# Fitting a three-helix minibinder to a bacterial RNase H family protein

## The starting design and how it sits

The target is a bacterial RNase H family protein, possibly one domain of a longer chain. Enzymes of this family are best known for cutting the RNA strand of RNA–DNA hybrids.

Target sequence: MKQLNFLSNNSIESKQDNSCEPDKVNYWKLSVDGASRNNPGKAGAGIYIIKNNEKFLCHGFSLGLKTNNQAEYLALLVGIFFLKKYLCEDDIVMIISDSQLMVRQMTGHYKVKNADLIPLFKLSKKLLYGINYNIAHVLRDENKEADEMANLGIDKGKRLPQDFLDMLQEYEIQL

The binder is a 64-residue minibinder that meets the target with its first and third helices.

Starting design: MVKVKELRKLLKELEKPKSPKQQFRGFKKIKEHIKGMPEEEKAMVMEFLEIFKKSIEREFKAEQ

In silico complex, binder last:
């Protein structure tokens, strides 16, 4: 029976038992998008997660005033945060972003020099440590679900989860 | 799970800086490695490879 109920809503989370089975590998696609209505401006984070080619979870969140690049990294961070709740040790992850800058920074092709992005980049790398992941750039029209969630997050003003905010504070990241 | 462990290594190698020829060889290695997998798993890996291929092609076009 399918556990995902409402993928078009501002938030949905699977209620499926996600126990880890020996010799089973799950394939995850985490799509992320940061939106900002100016640079800086009202910003949102969108995440869209597919597990084994099935829609699993999506969320959209308001970020307050952020630059485009800050919004992209915050979308990545909250996406990883939700994904890690469900990952099994041997699972394989593909992270999708339409931010070429962030993808090139995360793959080591570009150095992160901007002081506002360095803490976000470092935490992203830390959270991904030990995860079997790849990250790839896609065009905006190939990232529609995450884009819709980011804009919905702005429009609905949905707050980031408190446990995510507590994590950011623990790593001294101020929003 | 030896076959999946090798797949993870091959996928991670795709992120390392490489020439277009080296990237193409990486894709071929993965395609060969997954031939024995169930069709549903192969389809998911092939989707990942197509995303990578498009991403790499855009990068090379931008550098010309």
């Amino acid at each position: 029976m399918k556990q995902l109920n409402f993928l078009s809503n501002n938030s949905i989370e699977s209620k499926q038992d996600n126990s880890c089975e020996p010799d089973k590998v799950n394939y995850w696609k985490l799509s992320v998008d940061g939106a900002s209505r100016n640079n800086p401006g009202k910003a949102g984070a969108g995440i869209y997660i597919i597990k084994n080619n099935e829609k699993f979870l999506c969320h959209g969140f308001s970020l307050g005033l952020k630059t485009n690049n800050q919004a992209e990294y915050l979308a990545l961070l909250v996406g990883i945060f939700f994904l890690k709740k469900y990952l099994c040790e041997d699972d394989i992850v593909m992270i999708i972003s339409d931010s070429q800058l962030m993808v090139r920074q995360m793959t080591g092709h570009y150095k992160v020099k901007n002081a506002d992005l360095i803490p976000l980049f470092k935490l992203s790398k830390k959270l991904l440590y030990g995860i079997n992941y790849n990250i790839a750039h896609v065009l905006r029209d190939e990232n529609k679900e995450a884009d819709e969630m980011a804009n919905l997050g702005i429009d609905k003003g949905k707050r980031l989860p408190q446990d995510f905010l507590d994590m950011l504070q623990e790593y001294e990241i101020q929003l | 799970m030896v076959k999946v462990k090798e797949l993870r290594k091959l996928l991670k190698e795709l992120e390392k800086p490489k020439s277009p020829k080296q990237q193409f060889r990486g894709f071929k290695k993965i395609k060969e490695h997954i031939k024995g997998m169930p069709e549903e798993e192969k389809a998911m890996v092939m989707e990942f490879l197509e995303i990578f291929k498009k991403s790499i092609e855009r990068e090379f076009k931008a550098e010309q």

All the structures and rankings described here were computed; nothing was measured, and whether any of these designs really binds is unknown.

In the starting model, binder helix 1 lay along the target's I92 and N134. V4 packed against V25, R8 paired with the acid D90, and L11 covered I92 while its backbone hydrogen-bonded to N134. The side chain of K12 reached the backbone of Y133. Near the helix end, E15 bonded to N134 and to the backbone of I135, and rested on T107.

Binder helix 3 began at the target's Y27, which was touched by E41, M44, V45 and F48, while E47 paired with K29. I51 and F52 then covered a greasy stretch of I96, M94 and A136. Further along, S55 and R58 both hydrogen-bonded to the backbone of H137, R58 also paired with E142, and E59 paired with R104.

## Helix 1 and the far end of helix 3

Round 1 combined L7F, E15L and R58S. In the starting design, L7 only grazed the target's Y27 and I92, E15 held its polar contacts with N134 and I135, and R58 bonded to H137, paired with E142 and packed on V138 and L139. The trio ranked far worse, and the starting design remained the running best. F7 did pack on I92, but L15 kept only packing on N134, and S58 had no steady contact. A likely reason is the loss of polar and charged partners at both ends, though the round cannot divide the blame.

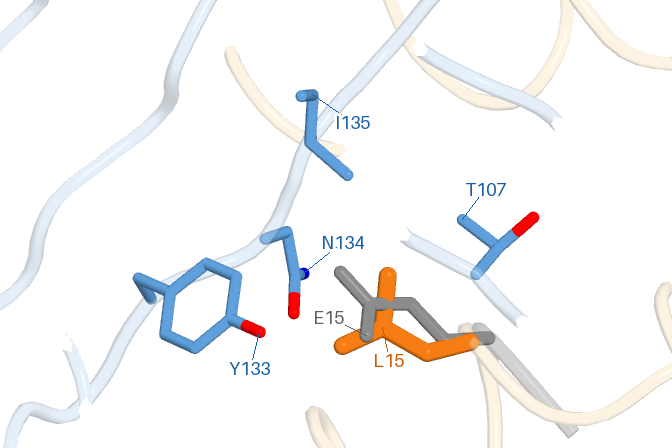
Close-up of E15L, with the old side chain in gray, the new one in orange, and target residues T107, Y133, N134 and I135 in blue. These views use one predicted model apiece and draw its polar contacts as dashes; some don't hold up in repeat predictions, and the text doesn't count them.

Round 2 made one substitution, E59Y, replacing the glutamate that packed on and paired with the target's R104. It ranked about the same as the starting design and was not carried forward. Y59 still packed on R104 and added H109, while the neighboring R58 gained contact with the H137 side chain. The new aromatic packing may have made up for the missing charge pair.

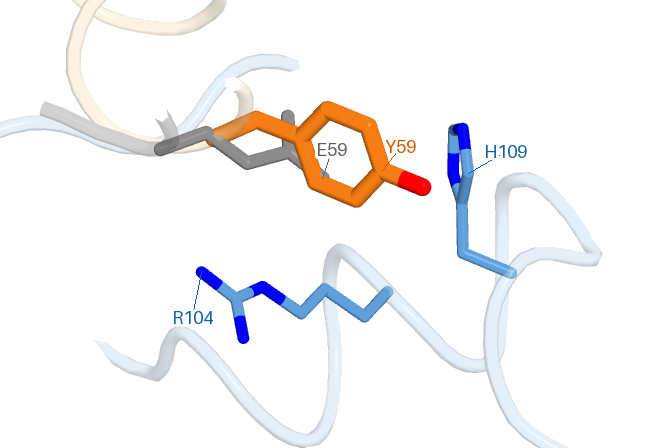
Close-up of E59Y beside target residues R104 and H109.

Round 3 was R58M alone. R58 had a hydrogen bond to the backbone of H137, a salt bridge with E142, and packing on V138 and L139. Again the ranking barely moved, so the starting design stayed in place. M58 gave up both polar contacts but lay against H137, V138 and L139, a swap that a long, greasy side chain could plausibly afford here.

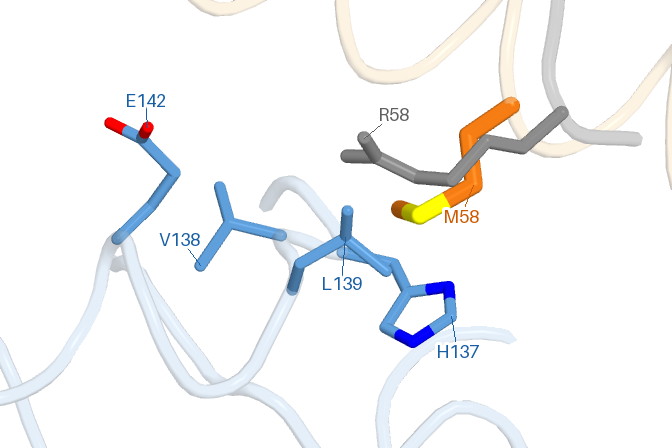
Close-up of R58M beside target residues H137, V138, L139 and E142.

Round 4 tested S55D. The serine, facing the target's H137, had offered one hydrogen bond to that residue's backbone. This version ranked better and became the running best, so S55D was carried forward. D55 kept the bond to H137, packed on A136 and H137, and formed a salt bridge with R104. Since nothing else was changed, the gain belongs to this substitution, and the likely reason is the new negative charge beside a positive arginine.

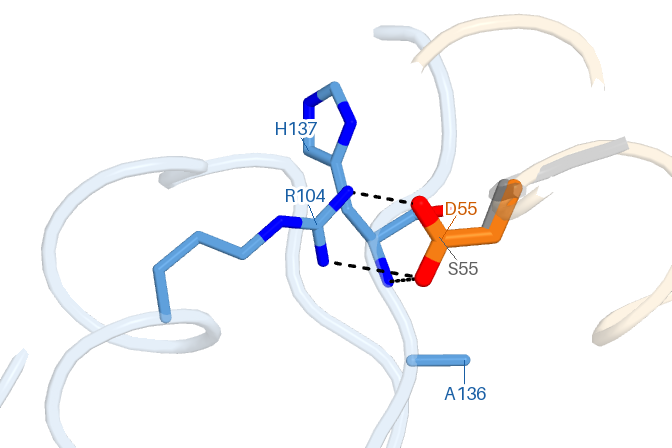
Close-up of S55D beside target residues R104, A136 and H137.

## From N134 to the Y27 corner

Round 5 brought together V4L, E15A and E41D. V4 packed on the target's V25, E15 held N134 and the backbone of I135, and E41 both packed on Y27 and hydrogen-bonded to it. The combination ranked worse than the running best and was dropped. L4 still covered V25, but A15 hardly touched the target and D41 lost its hydrogen bond. Shorter side chains giving up polar contacts would fit the result, without showing which one mattered.

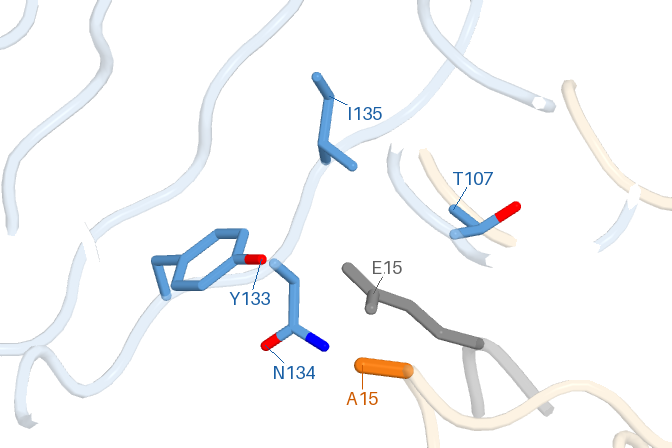
Close-up of E15A beside target residues T107, Y133, N134 and I135.

Round 6 joined F48Y, I51V and E59Q. F48 packed on the target's Y27, I92 and M94, I51 packed on I96, and E59 bonded to Q100 and paired with R104. This set also ranked worse, leaving the running best unchanged. Y48 kept the old packing and gained hydrogen bonds to the backbone of W28 and I92, V51 still met I96, and Q59 kept only packing on R104. The contacts do not clearly explain the drop, and the extra hydrogen bonds evidently did not prevent it.

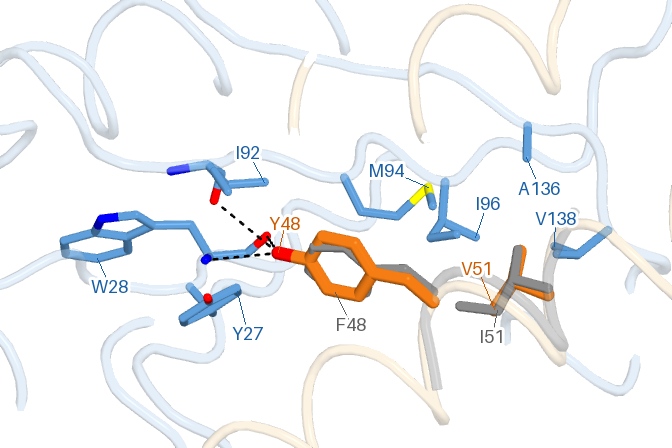
Close-up of F48Y and I51V beside target residues Y27, W28, I92, M94, I96, A136 and V138.

Round 7 changed K12A, E41D and V45A. K12 reached the backbone of Y133 on the target, while E41 and V45 both lay against Y27. It ranked worse, and none of the three was kept. D41 held on to its hydrogen bond this time, but A12 and A45 made only slight contact, and the unchanged R8 lost its pairing with D90. Cutting two side chains down to alanine probably removed useful contact, though K12A and V45A were not tested apart.

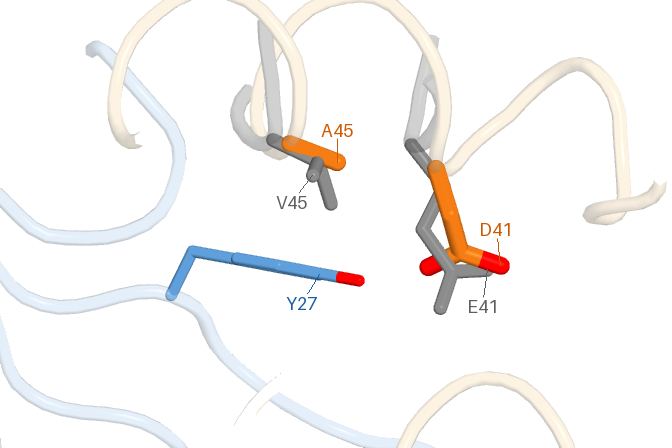
Close-up of E41D and V45A beside target residue Y27.

## Charged partners: E142, D90 and R104

Round 8 introduced E15Y, K54Y and R58L. E15 made its usual polar contacts with N134 and I135, while K54 and R58 both paired with the target's E142. The result ranked far worse, and the running best stood. Y15 packed on T107, Y133, N134 and I135, Y54 on V138, L139 and E142, and L58 on H137 and L139. Packing was plentiful, so a plausible reason is that E142 lost both of its positive partners, but the effect of E15Y cannot be separated out.

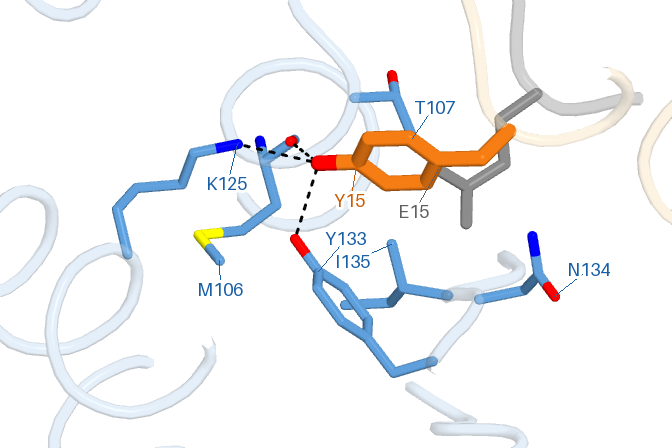
Close-up of E15Y beside target residues M106, T107, K125, Y133, N134 and I135.

Round 9 paired a new charge at the start of helix 1 with two changes on helix 3: V4K, E41R and R58Q. V4 sat on the target's V25, E41 bonded to Y27, and R58 held the backbone of H137 and paired with E142. This one ranked far worse too and was set aside. K4 did form a salt bridge with D90, but R41 only packed on Y27, and Q58 kept just a hydrogen bond to H137. D90 already had R8 as a partner, so a second positive charge may have added little against what was lost elsewhere.

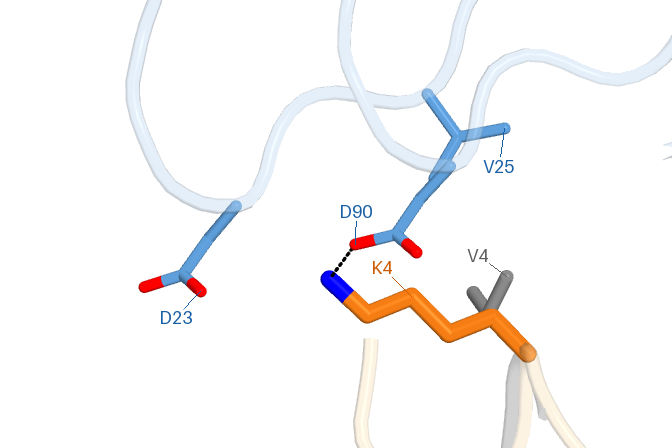
Close-up of V4K beside target residues D23, V25 and D90.

Round 10 tried R8P, D55S and R58E. R8 paired with the target's D90 and touched I92 and N132, D55 paired with R104, and R58 with E142. The design ranked worse, and the running best kept all three original residues. K5 took over the pairing with D90, and P8 still packed nearby, but S55 lost the link to R104 and E58 kept only a hydrogen bond to H137. Part of the drop is likely the undoing of S55D, whose benefit round 4 had isolated; the rest cannot be assigned.

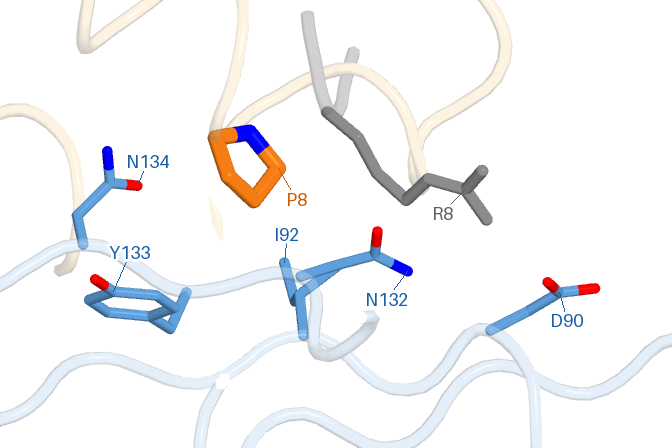
Close-up of R8P beside target residues D90, I92, N132, Y133 and N134.

## The end of helix 1, beside N134

Round 11 was E15R on its own, reversing the charge of a residue that bonded to the target's N134 and the backbone of I135. It ranked about the same, and E15 was retained. R15 found other partners, hydrogen-bonding to the backbone of I131 and Y133 and packing on Y133 and N134. One polar set seems to have replaced another.

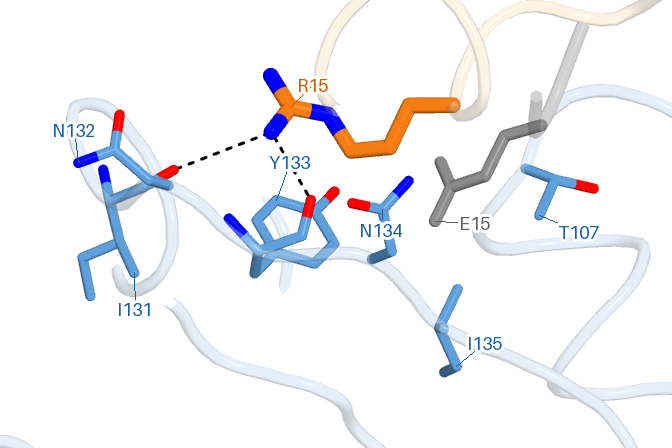
Close-up of E15R beside target residues T107, I131, N132, Y133, N134 and I135.

Round 12 returned to the same residue with E15P, again alone and again replacing those bonds to N134 and I135. This time the design ranked worse, and E15 stayed. P15 only skimmed T107, H109 and N134, and K12 let go of the Y133 backbone. Proline cannot offer a polar side chain and fits poorly within a helix, so either effect could be responsible.

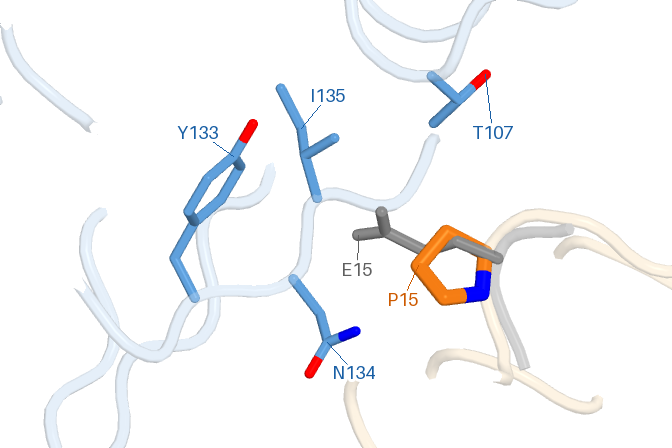
Close-up of E15P beside target residues T107, Y133, N134 and I135.

## Both helices, from D90 to R104

Round 13 put R8L, L11N and D55E together. R8 paired with the target's D90, the backbone of L11 bonded to N134, and D55 paired with R104. The trio ranked far worse, and nothing was carried forward. L8 had no steady contact and N11 very little, while E55 kept its place at A136 and H137 but lost the salt bridge with R104. The broad loss of helix 1 contacts is the likeliest reason, although the three changes were not separated.

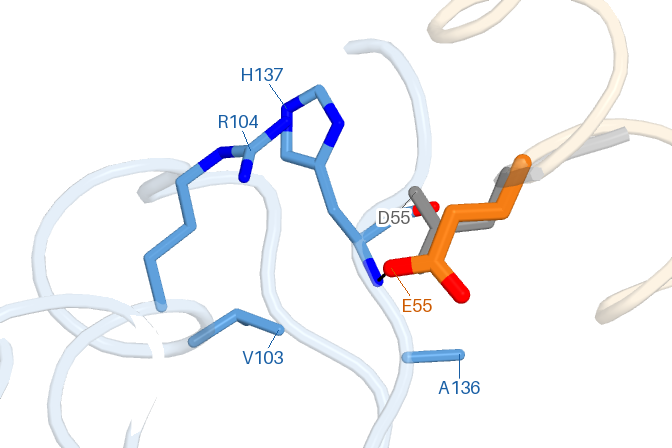
Close-up of D55E beside target residues V103, R104, A136 and H137.

## The greasy stretch at M94 and A136

Round 14 combined V4I, E15A and F52L. V4 packed on the target's V25, E15 bonded to N134 and I135, and F52 covered M94, N134 and A136. The ranking was about the same, so the running best did not change. I4 stayed on V25, A15 made slight contact, and L52 kept M94 and N134 but not A136. A smaller greasy residue seems to have been acceptable at 52, and the loss of E15's polar contacts was not costly in this company.

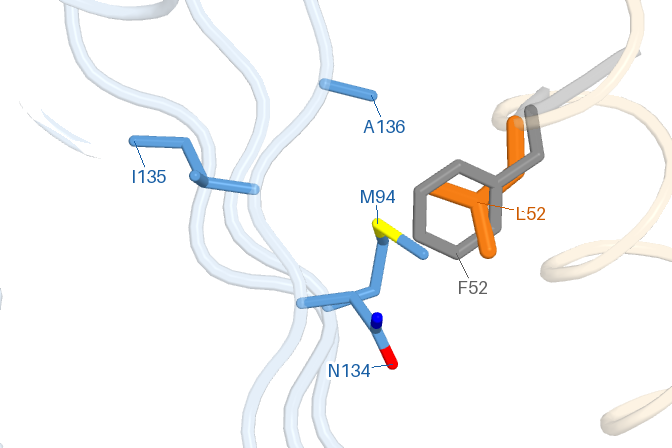
Close-up of F52L beside target residues M94, N134, I135 and A136.

Round 15 joined V4I, F52M and E59Y. V4 met the target's V25, F52 covered M94, N134 and A136, and E59 bonded to Q100 and paired with R104. The trio ranked better and became the running best, with all three substitutions carried forward alongside S55D. I4 now packed on I92 as well as V25, M52 kept M94 and N134, and Y59 packed on R104 and H109. K16 also gained a hydrogen bond to the backbone of G108, while R58 lost its pairing with E142. Better greasy and aromatic packing is a reasonable explanation, but the credit belongs to the set.

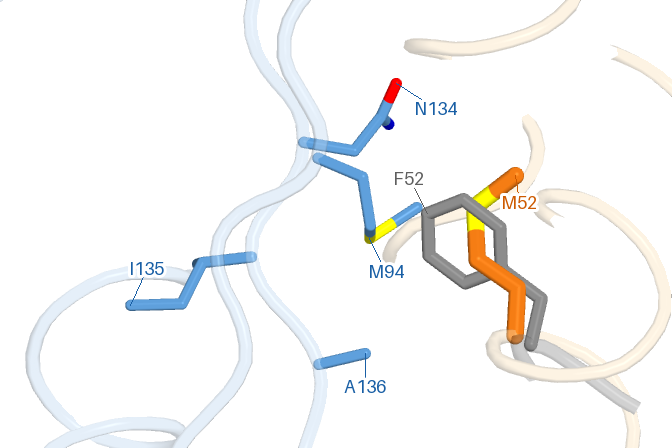
Close-up of F52M beside target residues M94, N134, I135 and A136.

Round 16 tested K16Q, M44Y and F48M. K16 bonded to the backbone of the target's G108 and packed on H109, M44 packed on Y27, N52 and N53, and F48 on Y27, I92 and M94. It ranked about the same, and the running best was kept. Q16 lost nearly all its contact and M48 lost Y27, while Y44 gained a hydrogen bond to the backbone of N52. Gains and losses may simply have balanced.

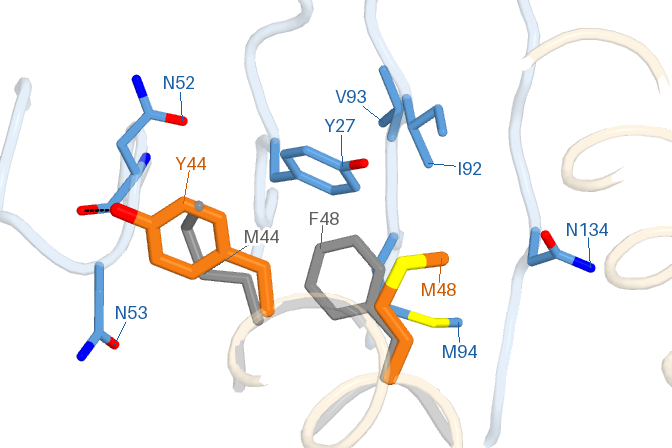
Close-up of M44Y and F48M beside target residues Y27, N52, N53, I92, V93, M94 and N134.

The overall best was therefore the round 15 design, which differs from the start by V4I, F52M, S55D and E59Y. It ranked better than the starting design, and its modelled pose is a confident one.

Final design: MVKIKELRKLLKELEKPKSPKQQFRGFKKIKEHIKGMPEEEKAMVMEFLEIMKKDIERYFKAEQ

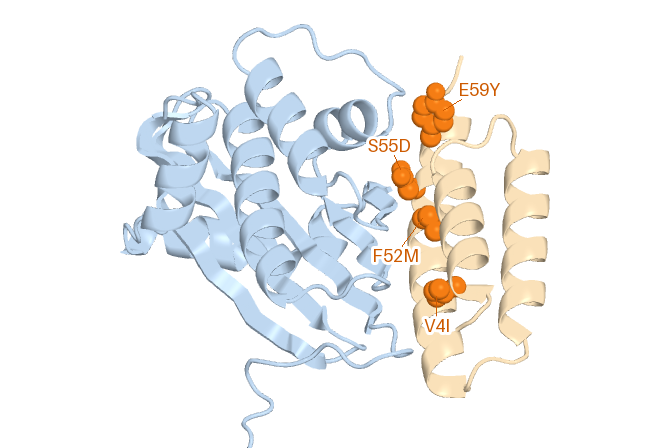
The whole final complex, with the target in pale blue, the binder in pale orange, and the side chains that differ from the start as orange spheres.

## What this target wants from a binder

The predictions most clearly favor an acid at binder position 55, where aspartate can pair with the target's R104 and still hold the backbone of H137. Serine was weaker there in a direct comparison. Glutamate lost the salt bridge in the model, though it was tried only in company.

Helix 1 is best served by greasy residues at 4 and 11, facing V25 and I92, with arginine at 8 for D90 and lysine at 12 for the backbone of Y133. Replacements at 8, 11 and 12 appeared only in combinations that ranked worse, so their separate costs are unknown. Position 15 accepts glutamate or arginine, and alanine in one of two combinations. Proline is the one clear thing to avoid there.

On helix 3, Y27, I92, M94 and I96 favor greasy contact from 45, 48 and 51, with E41 adding a hydrogen bond to Y27. Position 52 tolerates phenylalanine, leucine or methionine. Position 58 accepts arginine or methionine; serine, leucine, glutamine and glutamate all appeared in poorer combinations. Keeping a positive charge near E142, from K54 or R58, looks prudent but was not isolated. Position 59 can be glutamate or tyrosine, and tyrosine belongs to the best set.

The broader lesson is that added contacts did not guarantee a better ranking: new packing or a new salt bridge often came with losses elsewhere.